# Tuning a minibinder against a Sphingobium thioesterase domain-containing protein

The starting design is an 83-residue helical minibinder. Its first two helices and their connecting loop lie across strands and nearby loops of the target, a thioesterase domain-containing protein from Sphingobium.

Target sequence: MSSNRSPDGLTMLARMADAAAARAAVHIARPVHLAACDRLDIRDIGEGVATLEIWPVRQDERAITLSVFATVHPAGGGARLAASGRFTFATSSHQTREYRP

Starting design: LIDFAAQINRLVEMMENFPDYYDMMLDSLRFPESTLAKLIKETDDPDEKKEYRKNFRRIQRVIKKFEKKLKEEEEEEEEEEEQ

Predicted complex (target, then binder):
Amino acid sequence: MSSNRSPDGLTMLARMADAAAARAAVHIARPVHLAACDRLDIRDIGEGVATLEIWPVRQDERAITLSVFATVHPAGGGARLAASGRFTFATSSHQTREYRP
Amino acid sequence: LIDFAAQINRLVEMMENFPDYYDMMLDSLRFPESTLAKLIKETDDPDEKKEYRKNFRRIQRVIKKFEKKLKEEEEEEEEEEEQ
Repeated sequence: MSSNRSPDGLTMLARMADAAAARAAVHIARPVHLAACDRLDIRDIGEGVATLEIWPVRQDERAITLSVFATVHPAGGGARLAASGRFTFATSSHQTREYRP
Repeated sequence: LIDFAAQINRLVEMMENFPDYYDMMLDSLRFPESTLAKLIKETDDPDEKKEYRKNFRRIQRVIKKFEKKLKEEEEEEEEEEEQ
């Protein structure tokens, strides 16, 4: 019996982007959208449980960039870094009027 | 503020375990480094300022340590240097 069950890169990418978006929304405290993704490296995910870790890289008033690392802990083996990526989220910010003295 | 030491410790652990990604993990240290630099300038409480400086110096030592390791690995792979 064949199954379509396999951990694949698109599923891992979606997990990484979703976790990063949730973290970005906390940091900016406003709705954000994915504006860029770079340094995406997804290896053979293999067996085991994947844990995502999310690290801010830089932030300003309108955008935040976060690194995401996916670590896999197979039974009987050491931990592996199965994926990494860098995601930039930006706000759809309204134009703020410039103050004049 | 709260867990700069924990952030440093965890990223050091990750870099020690997964050296293929030093570059991206070092990038992740730049954010707390720049945040600490700003807090050192902006904070008036001397006890808080002292703690931020302590963590800032530690982050810089960690970055320098792993940048040196990355450079040594590159030199070993491309060893063509005059004595």

The binder's Gln7, Arg10, Leu11 and Ser28 surround target Trp55, while its Met14, Met24 and Met25 meet target Phe69. All structures and outcomes here are computed predictions, not laboratory measurements. Each trial mutates the parent, meaning the best design so far.

## Trial 1: Asp20Glu/Tyr21Ala

Problem: In the binder's loop, Asp20 forms a salt bridge with target Arg43. Tyr21 hydrogen-bonds to target Asp41 and Arg43 and rests against Leu81 and Ser84. True or false: Asp20Glu/Tyr21Ala would favor predicted binding.

Solution: True, and the variant becomes the parent. Glu20 lies against target Leu81, while Ala21 only grazes target Phe69 and Leu81. These sparser contacts do not explain the gain.

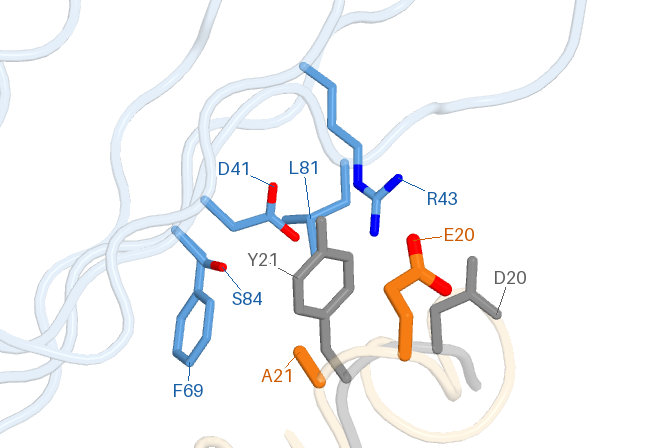
Asp20Glu/Tyr21Ala, with old side chains in gray, new ones in orange, and target Asp41, Arg43, Phe69, Leu81 and Ser84 in blue. Dashes in these pictures mark polar contacts in a single prediction; the text counts only contacts that most of the models share.

## Trial 2: Met24Asn/Met25Ile

Problem: On binder helix 2, Met24 touches target Arg39, Phe69, Ser84, Gly85 and Arg86, and Met25 touches target Phe69. What would you expect from Met24Asn/Met25Ile?

Solution: Expect weaker binding, so the parent stays. Both new residues reach target Phe69, and Asn24 hydrogen-bonds to target Arg39. Binder Asp27 gains a salt bridge to that arginine, and Ser28 a hydrogen bond to target Ser67. These polar links may not repay the loss of methionine's broad packing, though Ile25 could also contribute.

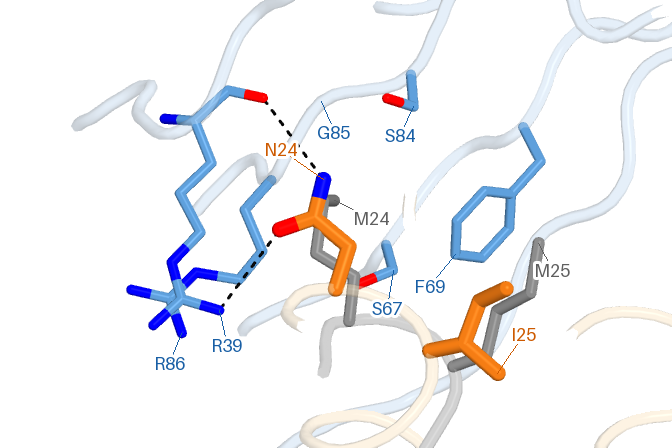
Met24Asn/Met25Ile beside target Arg39, Ser67, Phe69 and Ser84 through Arg86.

## Trial 3: Arg10Tyr/Glu20Val

Problem: Arg10, on binder helix 1, pairs with target Glu53 and leans on Trp55. The loop's Glu20 touches target Leu81. What does Arg10Tyr/Glu20Val do to the modelled strength of the complex?

Solution: It weakens the modelled complex greatly, and the parent is kept. The variant cannot be placed reliably. Losing the salt bridge to target Glu53 is a plausible cause, but the two mutations are not separated.

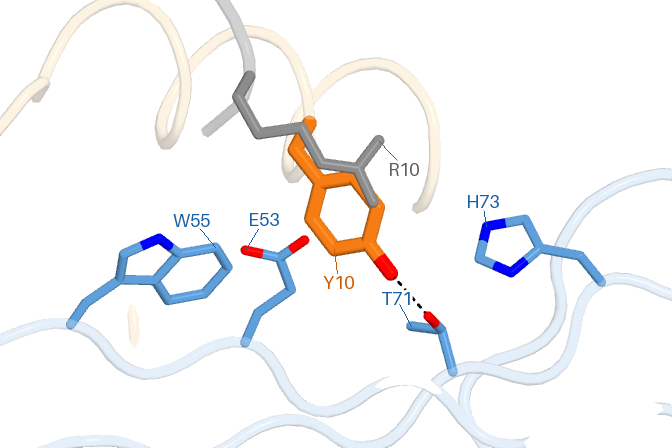
Arg10Tyr with target Glu53, Trp55, Thr71 and His73.

## Trial 4: Arg10Glu/Phe18Ser

Problem: Binder Arg10 contacts target Glu53 and Trp55, while the loop's Phe18 nestles among target Thr71, Ala79, Arg80 and Leu81. Does Arg10Glu/Phe18Ser enhance predicted binding?

Solution: No, it sharply reduces predicted binding, and the parent stands. No dependable arrangement emerges. Glu10 may repel target Glu53, and serine probably cannot fill the space left by the phenyl ring.

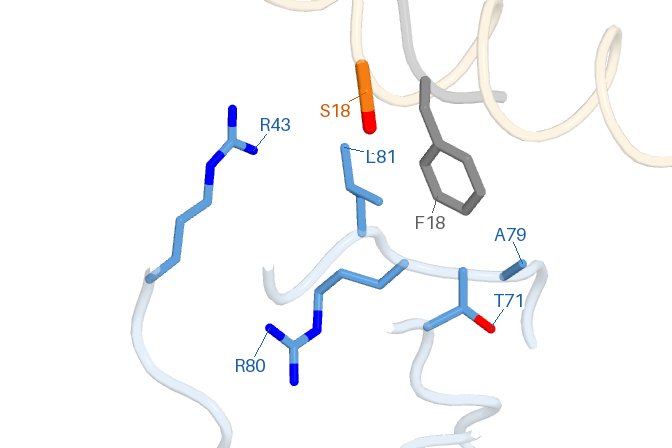
Phe18Ser among target Thr71, Ala79, Arg80 and Leu81.

## Trial 5: Ala21Tyr/Asp23Asn/Phe31Trp

Problem: Binder Ala21 brushes target Phe69 and Leu81. On helix 2, Asp23 forms a salt bridge with target Arg39, and Phe31 covers target Pro56, Val57 and Gln59. True or false: Ala21Tyr/Asp23Asn/Phe31Trp would favor computed binding.

Solution: False; it strongly disfavors computed binding, and the parent remains. The new contacts are uncertain. Asparagine removes a charge pair and tryptophan may be too bulky, but no single mutation can be blamed.

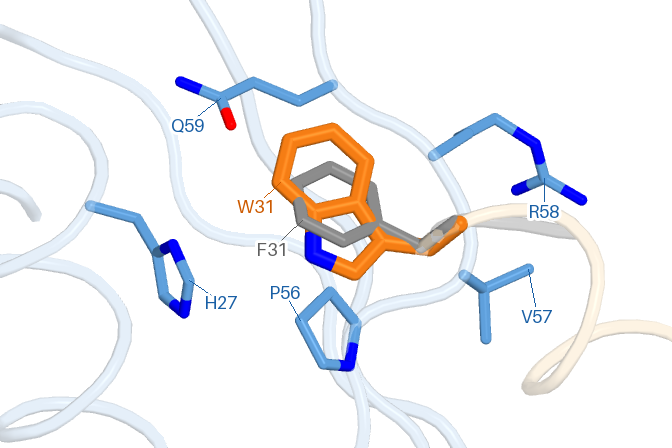
Phe31Trp near target His27 and Pro56 through Gln59.

## Trial 6: Leu11Val/Phe31Met

Problem: Leu11, on binder helix 1, sits against target Trp55, and Phe31 against target Pro56, Val57 and Gln59. What would you expect from Leu11Val/Phe31Met?

Solution: Expect weaker binding, leaving the parent in place. Val11 still touches target Trp55. Met31 meets target Pro56, Val57 and Arg58, with a hydrogen bond between its backbone and that of Val57. Binder Glu20 gains a salt bridge to target Arg43. The shorter valine or the flexible methionine may nevertheless fit less snugly.

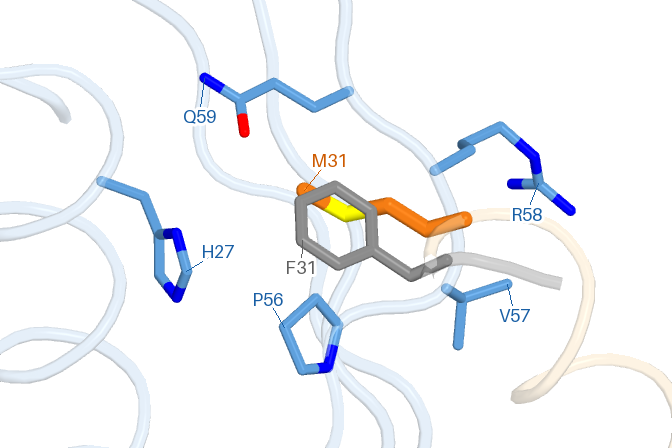
Phe31Met beside target Pro56, Val57, Arg58 and Gln59.

## Trial 7: Phe18Val/Phe31Tyr

Problem: Binder Phe18 contacts target Thr71 and Ala79 through Leu81, while Phe31 contacts target Pro56, Val57 and Gln59. What does Phe18Val/Phe31Tyr do to the predicted strength of the complex?

Solution: Predicted strength falls steeply, so neither mutation is kept. The binder's position becomes uncertain. Valine may underfill the first site, or tyrosine's hydroxyl may suit the second poorly.

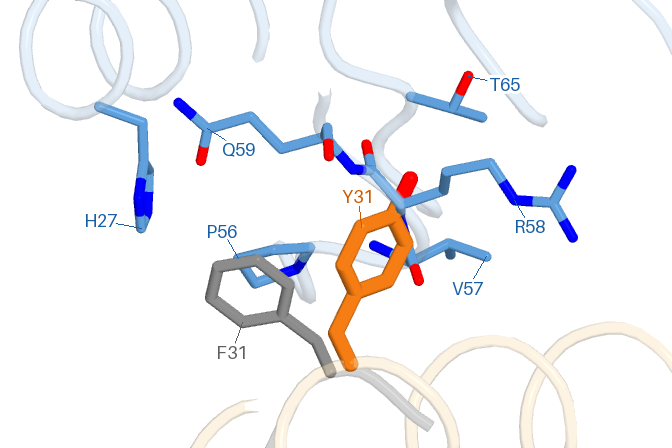
Phe31Tyr laid onto the parent's pose, near target His27, Pro56 through Gln59, and Thr65.

## Trial 8: Met24Glu

Problem: Binder Met24 lies among target Arg39, Phe69, Ser84, Gly85 and Arg86. Does Met24Glu enhance modelled binding?

Solution: No, it greatly reduces modelled binding, and the parent stays. No trustworthy pose results. Despite the two target arginines, this site probably needs a nonpolar side chain, since a carboxylate pays heavily to shed water against an aromatic ring. That reading also fits the earlier Asn24 variant.

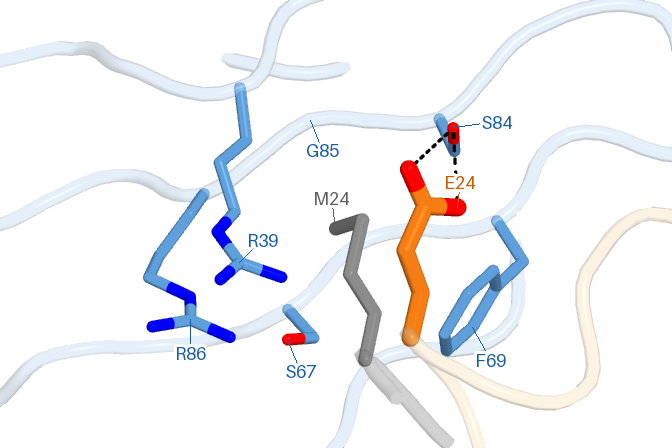
Met24Glu among target Arg39, Phe69 and Ser84 through Arg86.

## Trial 9: Glu20Tyr/Ser28Glu

Problem: Binder Glu20 touches target Leu81, and Ser28, on helix 2, touches target Trp55. True or false: relative to the parent, Glu20Tyr/Ser28Glu would favor predicted binding.

Solution: False; predicted binding is far weaker, and both mutations are dropped. The variant has no reliable placement. A long, charged side chain may fit badly beside target Trp55, although Tyr20 could also be responsible.

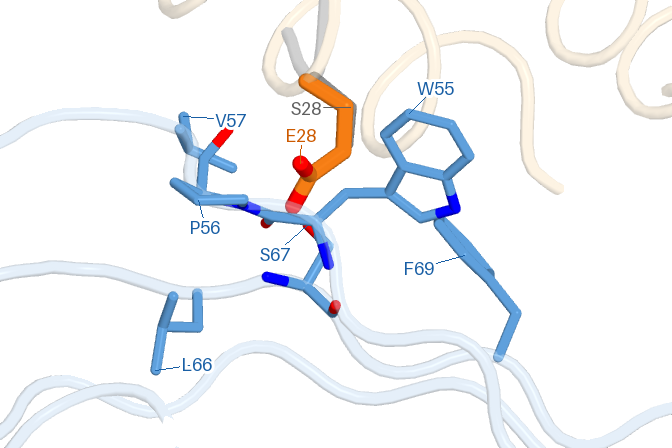
Ser28Glu laid onto the parent's pose, with target Trp55, Pro56, Val57, Ser67 and Phe69.

## Trial 10: Leu1His/Asp27Glu

Problem: Leu1, at the binder's N-terminus, makes no lasting target contact. Asp27, on helix 2, forms a salt bridge with target Arg86. What would you expect from Leu1His/Asp27Glu?

Solution: Expect stronger binding; this becomes the parent. His1 has no regular partner, whereas Glu27 pairs with both target Arg58 and Arg86 and rests on Val57. Glutamate's extra methylene plausibly supplies useful reach, though that mutation is not tested alone.

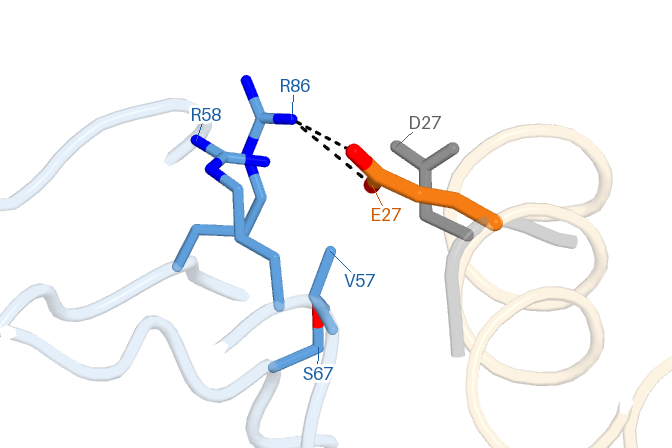
Asp27Glu with target Val57, Arg58, Ser67 and Arg86.

## Trial 11: Gln7Pro

Problem: Gln7, on binder helix 1, lies against target Trp55. What does Gln7Pro do to the computed strength of the complex?

Solution: It weakens the computed complex severely, and the parent is retained. Pro7 still meets target Trp55, but binder Phe31 loses touch with target Gln59. Proline lacks the backbone hydrogen that helices use for bonding, so it may distort helix 1 and shift how the binder sits.

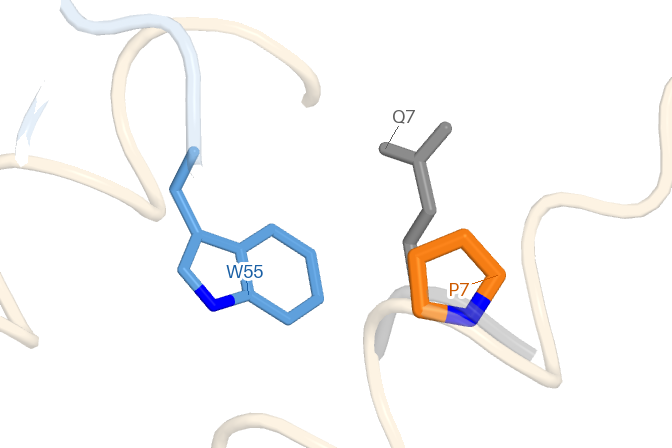
Gln7Pro beside target Trp55.

## Trial 12: Gln60Lys

Problem: Gln60, on binder helix 3, has no persistent contact with the target. Does Gln60Lys enhance predicted binding?

Solution: No, predicted binding is essentially unaltered, and the parent stays. Lys60 finds no partner either, which probably explains the result. Elsewhere, binder Met14 picks up target Trp55 and Glu20 picks up target Arg43, without evident benefit.

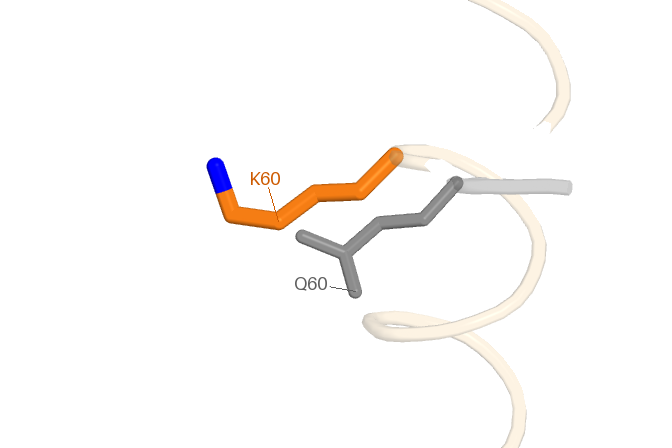
Gln60Lys, with no target residue close enough to draw.

## Trial 13: Asp44Thr

Problem: Asp44 sits in a binder loop and makes no regular target contact. True or false: Asp44Thr would favor modelled binding.

Solution: False; modelled binding is about the same, and the mutation is left behind. Thr44 also stays off the interface, so the lost charge appears to matter little.

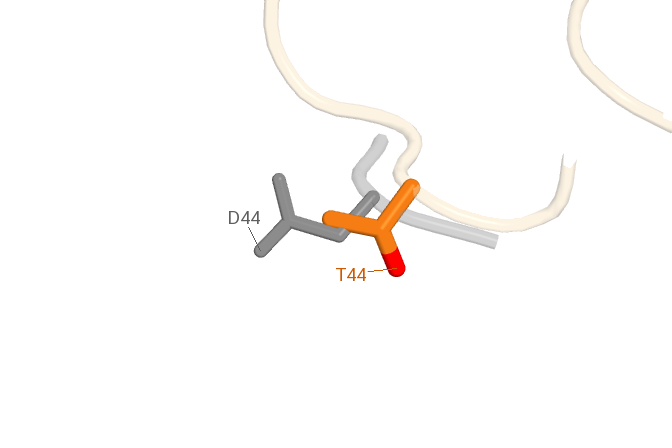
Asp44Thr, with no target residue near enough to show.

## Trial 14: Tyr22Arg/Met25Leu/Lys54Arg

Problem: Binder Met25 touches target Phe69. Neither Tyr22 on helix 2 nor Lys54 on helix 3 consistently meets the target. What would you expect from Tyr22Arg/Met25Leu/Lys54Arg?

Solution: Expect stronger binding, and all three mutations enter the parent. Leu25 keeps the contact with target Phe69, and binder Ala21 now settles against that ring too. Neither new arginine has a lasting target partner. Leucine may improve the local fit, but indirect effects of the arginines cannot be excluded.

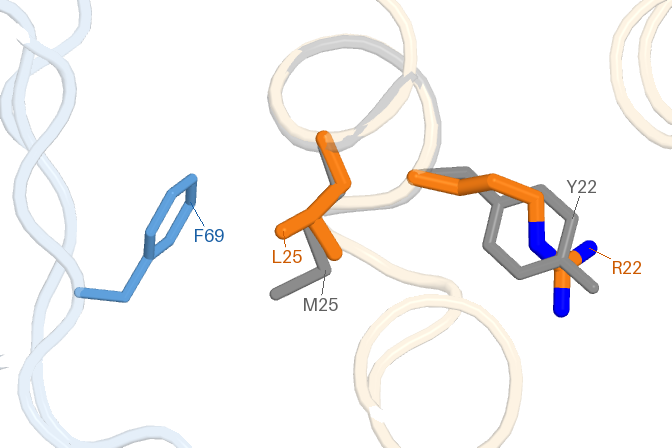
Tyr22Arg/Met25Leu with target Phe69.

## Trial 15: Pro32Ile

Problem: Pro32 lies in binder helix 2, without a stable target contact. What does Pro32Ile do to the predicted strength of the complex?

Solution: It strengthens the predicted complex and is carried forward. Ile32 only skims target Trp55. Binder Ser28 gains a hydrogen bond to the backbone of target Pro56, while Glu27 loses its salt bridge to target Arg58. Removing proline may let helix 2 take a more regular shape and seat its neighbors better.

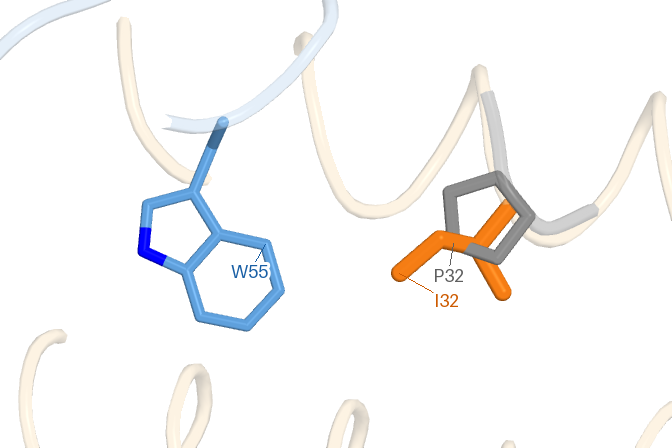
Pro32Ile near target Trp55.

## Trial 16: Ser28Val

Problem: Binder Ser28 now hydrogen-bonds to the backbone of target Pro56. Does Ser28Val enhance computed binding?

Solution: No, computed binding is roughly unaltered, and the parent remains. Val28 presses against target Trp55 and Val57, while binder Met24 loses contact with target Arg86. Nonpolar packing seems to offset the loss of the hydroxyl.

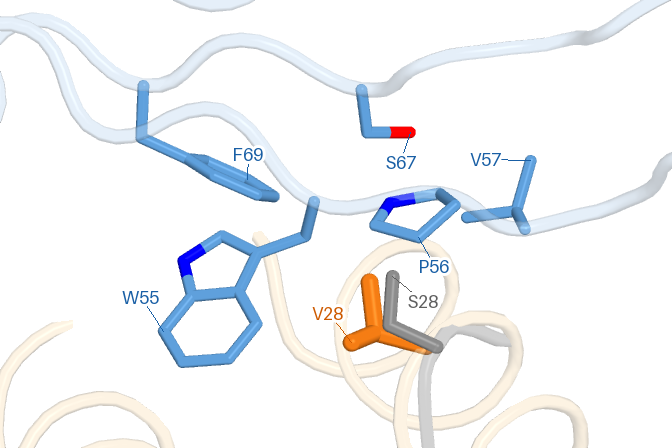
Ser28Val among target Trp55, Pro56, Val57, Ser67 and Phe69.

## Trial 17: Ser28Ile/Asp44Thr/Glu76Asp

Problem: Binder Ser28 hydrogen-bonds to target Pro56, while Asp44 in a loop and Glu76 on helix 3 lack regular target partners. True or false: Ser28Ile/Asp44Thr/Glu76Asp would favor predicted binding.

Solution: False; predicted binding is about the same, so the parent stands. Ile28 contacts target Trp55 and Phe69, and binder Thr44 and Asp76 stay off the interface. Binder Ala21, Met24 and Phe31 lose their contacts with target Phe69, Arg86 and Gln59, respectively. Gains and losses may simply cancel.

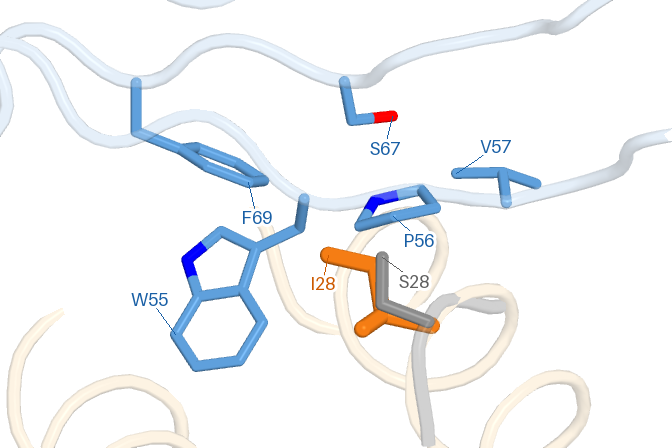
Ser28Ile with target Trp55, Pro56, Val57, Ser67 and Phe69.

## What this target wants from a binder

The best design comes from trial 15 and carries Leu1His/Asp20Glu/Tyr21Ala/Tyr22Arg/Met25Leu/Asp27Glu/Pro32Ile/Lys54Arg. Its interface is modelled with confidence, and it is predicted to bind far better than the starting design.

Final design: HIDFAAQINRLVEMMENFPEARDMLLESLRFIESTLAKLIKETDDPDEKKEYRRNFRRIQRVIKKFEKKLKEEEEEEEEEEEQ

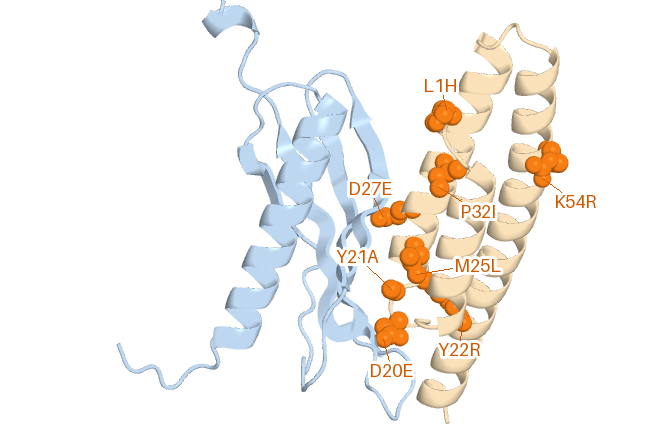
The whole final complex, with the target pale blue, the binder pale orange, and side chains that differ from the start as orange spheres.

The predictions favor close packing over target Trp55 and Phe69. Binder Gln7, Arg10 and Leu11 cover the tryptophan, and its nonpolar Met14, Ala21, Met24 and Leu25 cover the phenylalanine. They also favor keeping binder Phe18 by target Leu81 and Phe31 by target Pro56 and Val57. Every variant replacing either ring fares worse, although each carries other mutations.

Around this core, the favored design matches charges: binder Arg10 with target Glu53, Asp23 with target Arg39, and Glu27 with target Arg86. Binder position 28 accepts a hydrogen-bonding serine or a branched nonpolar side chain about equally, while the changes tried at positions 44, 60 and 76 offer no evident gain.

The predictions argue against glutamate at binder position 24, and less certainly against asparagine there, glutamate at 28 or the loss of Arg10. They also favor keeping proline out of the contacting helices, as binder positions 7 and 32 both suggest.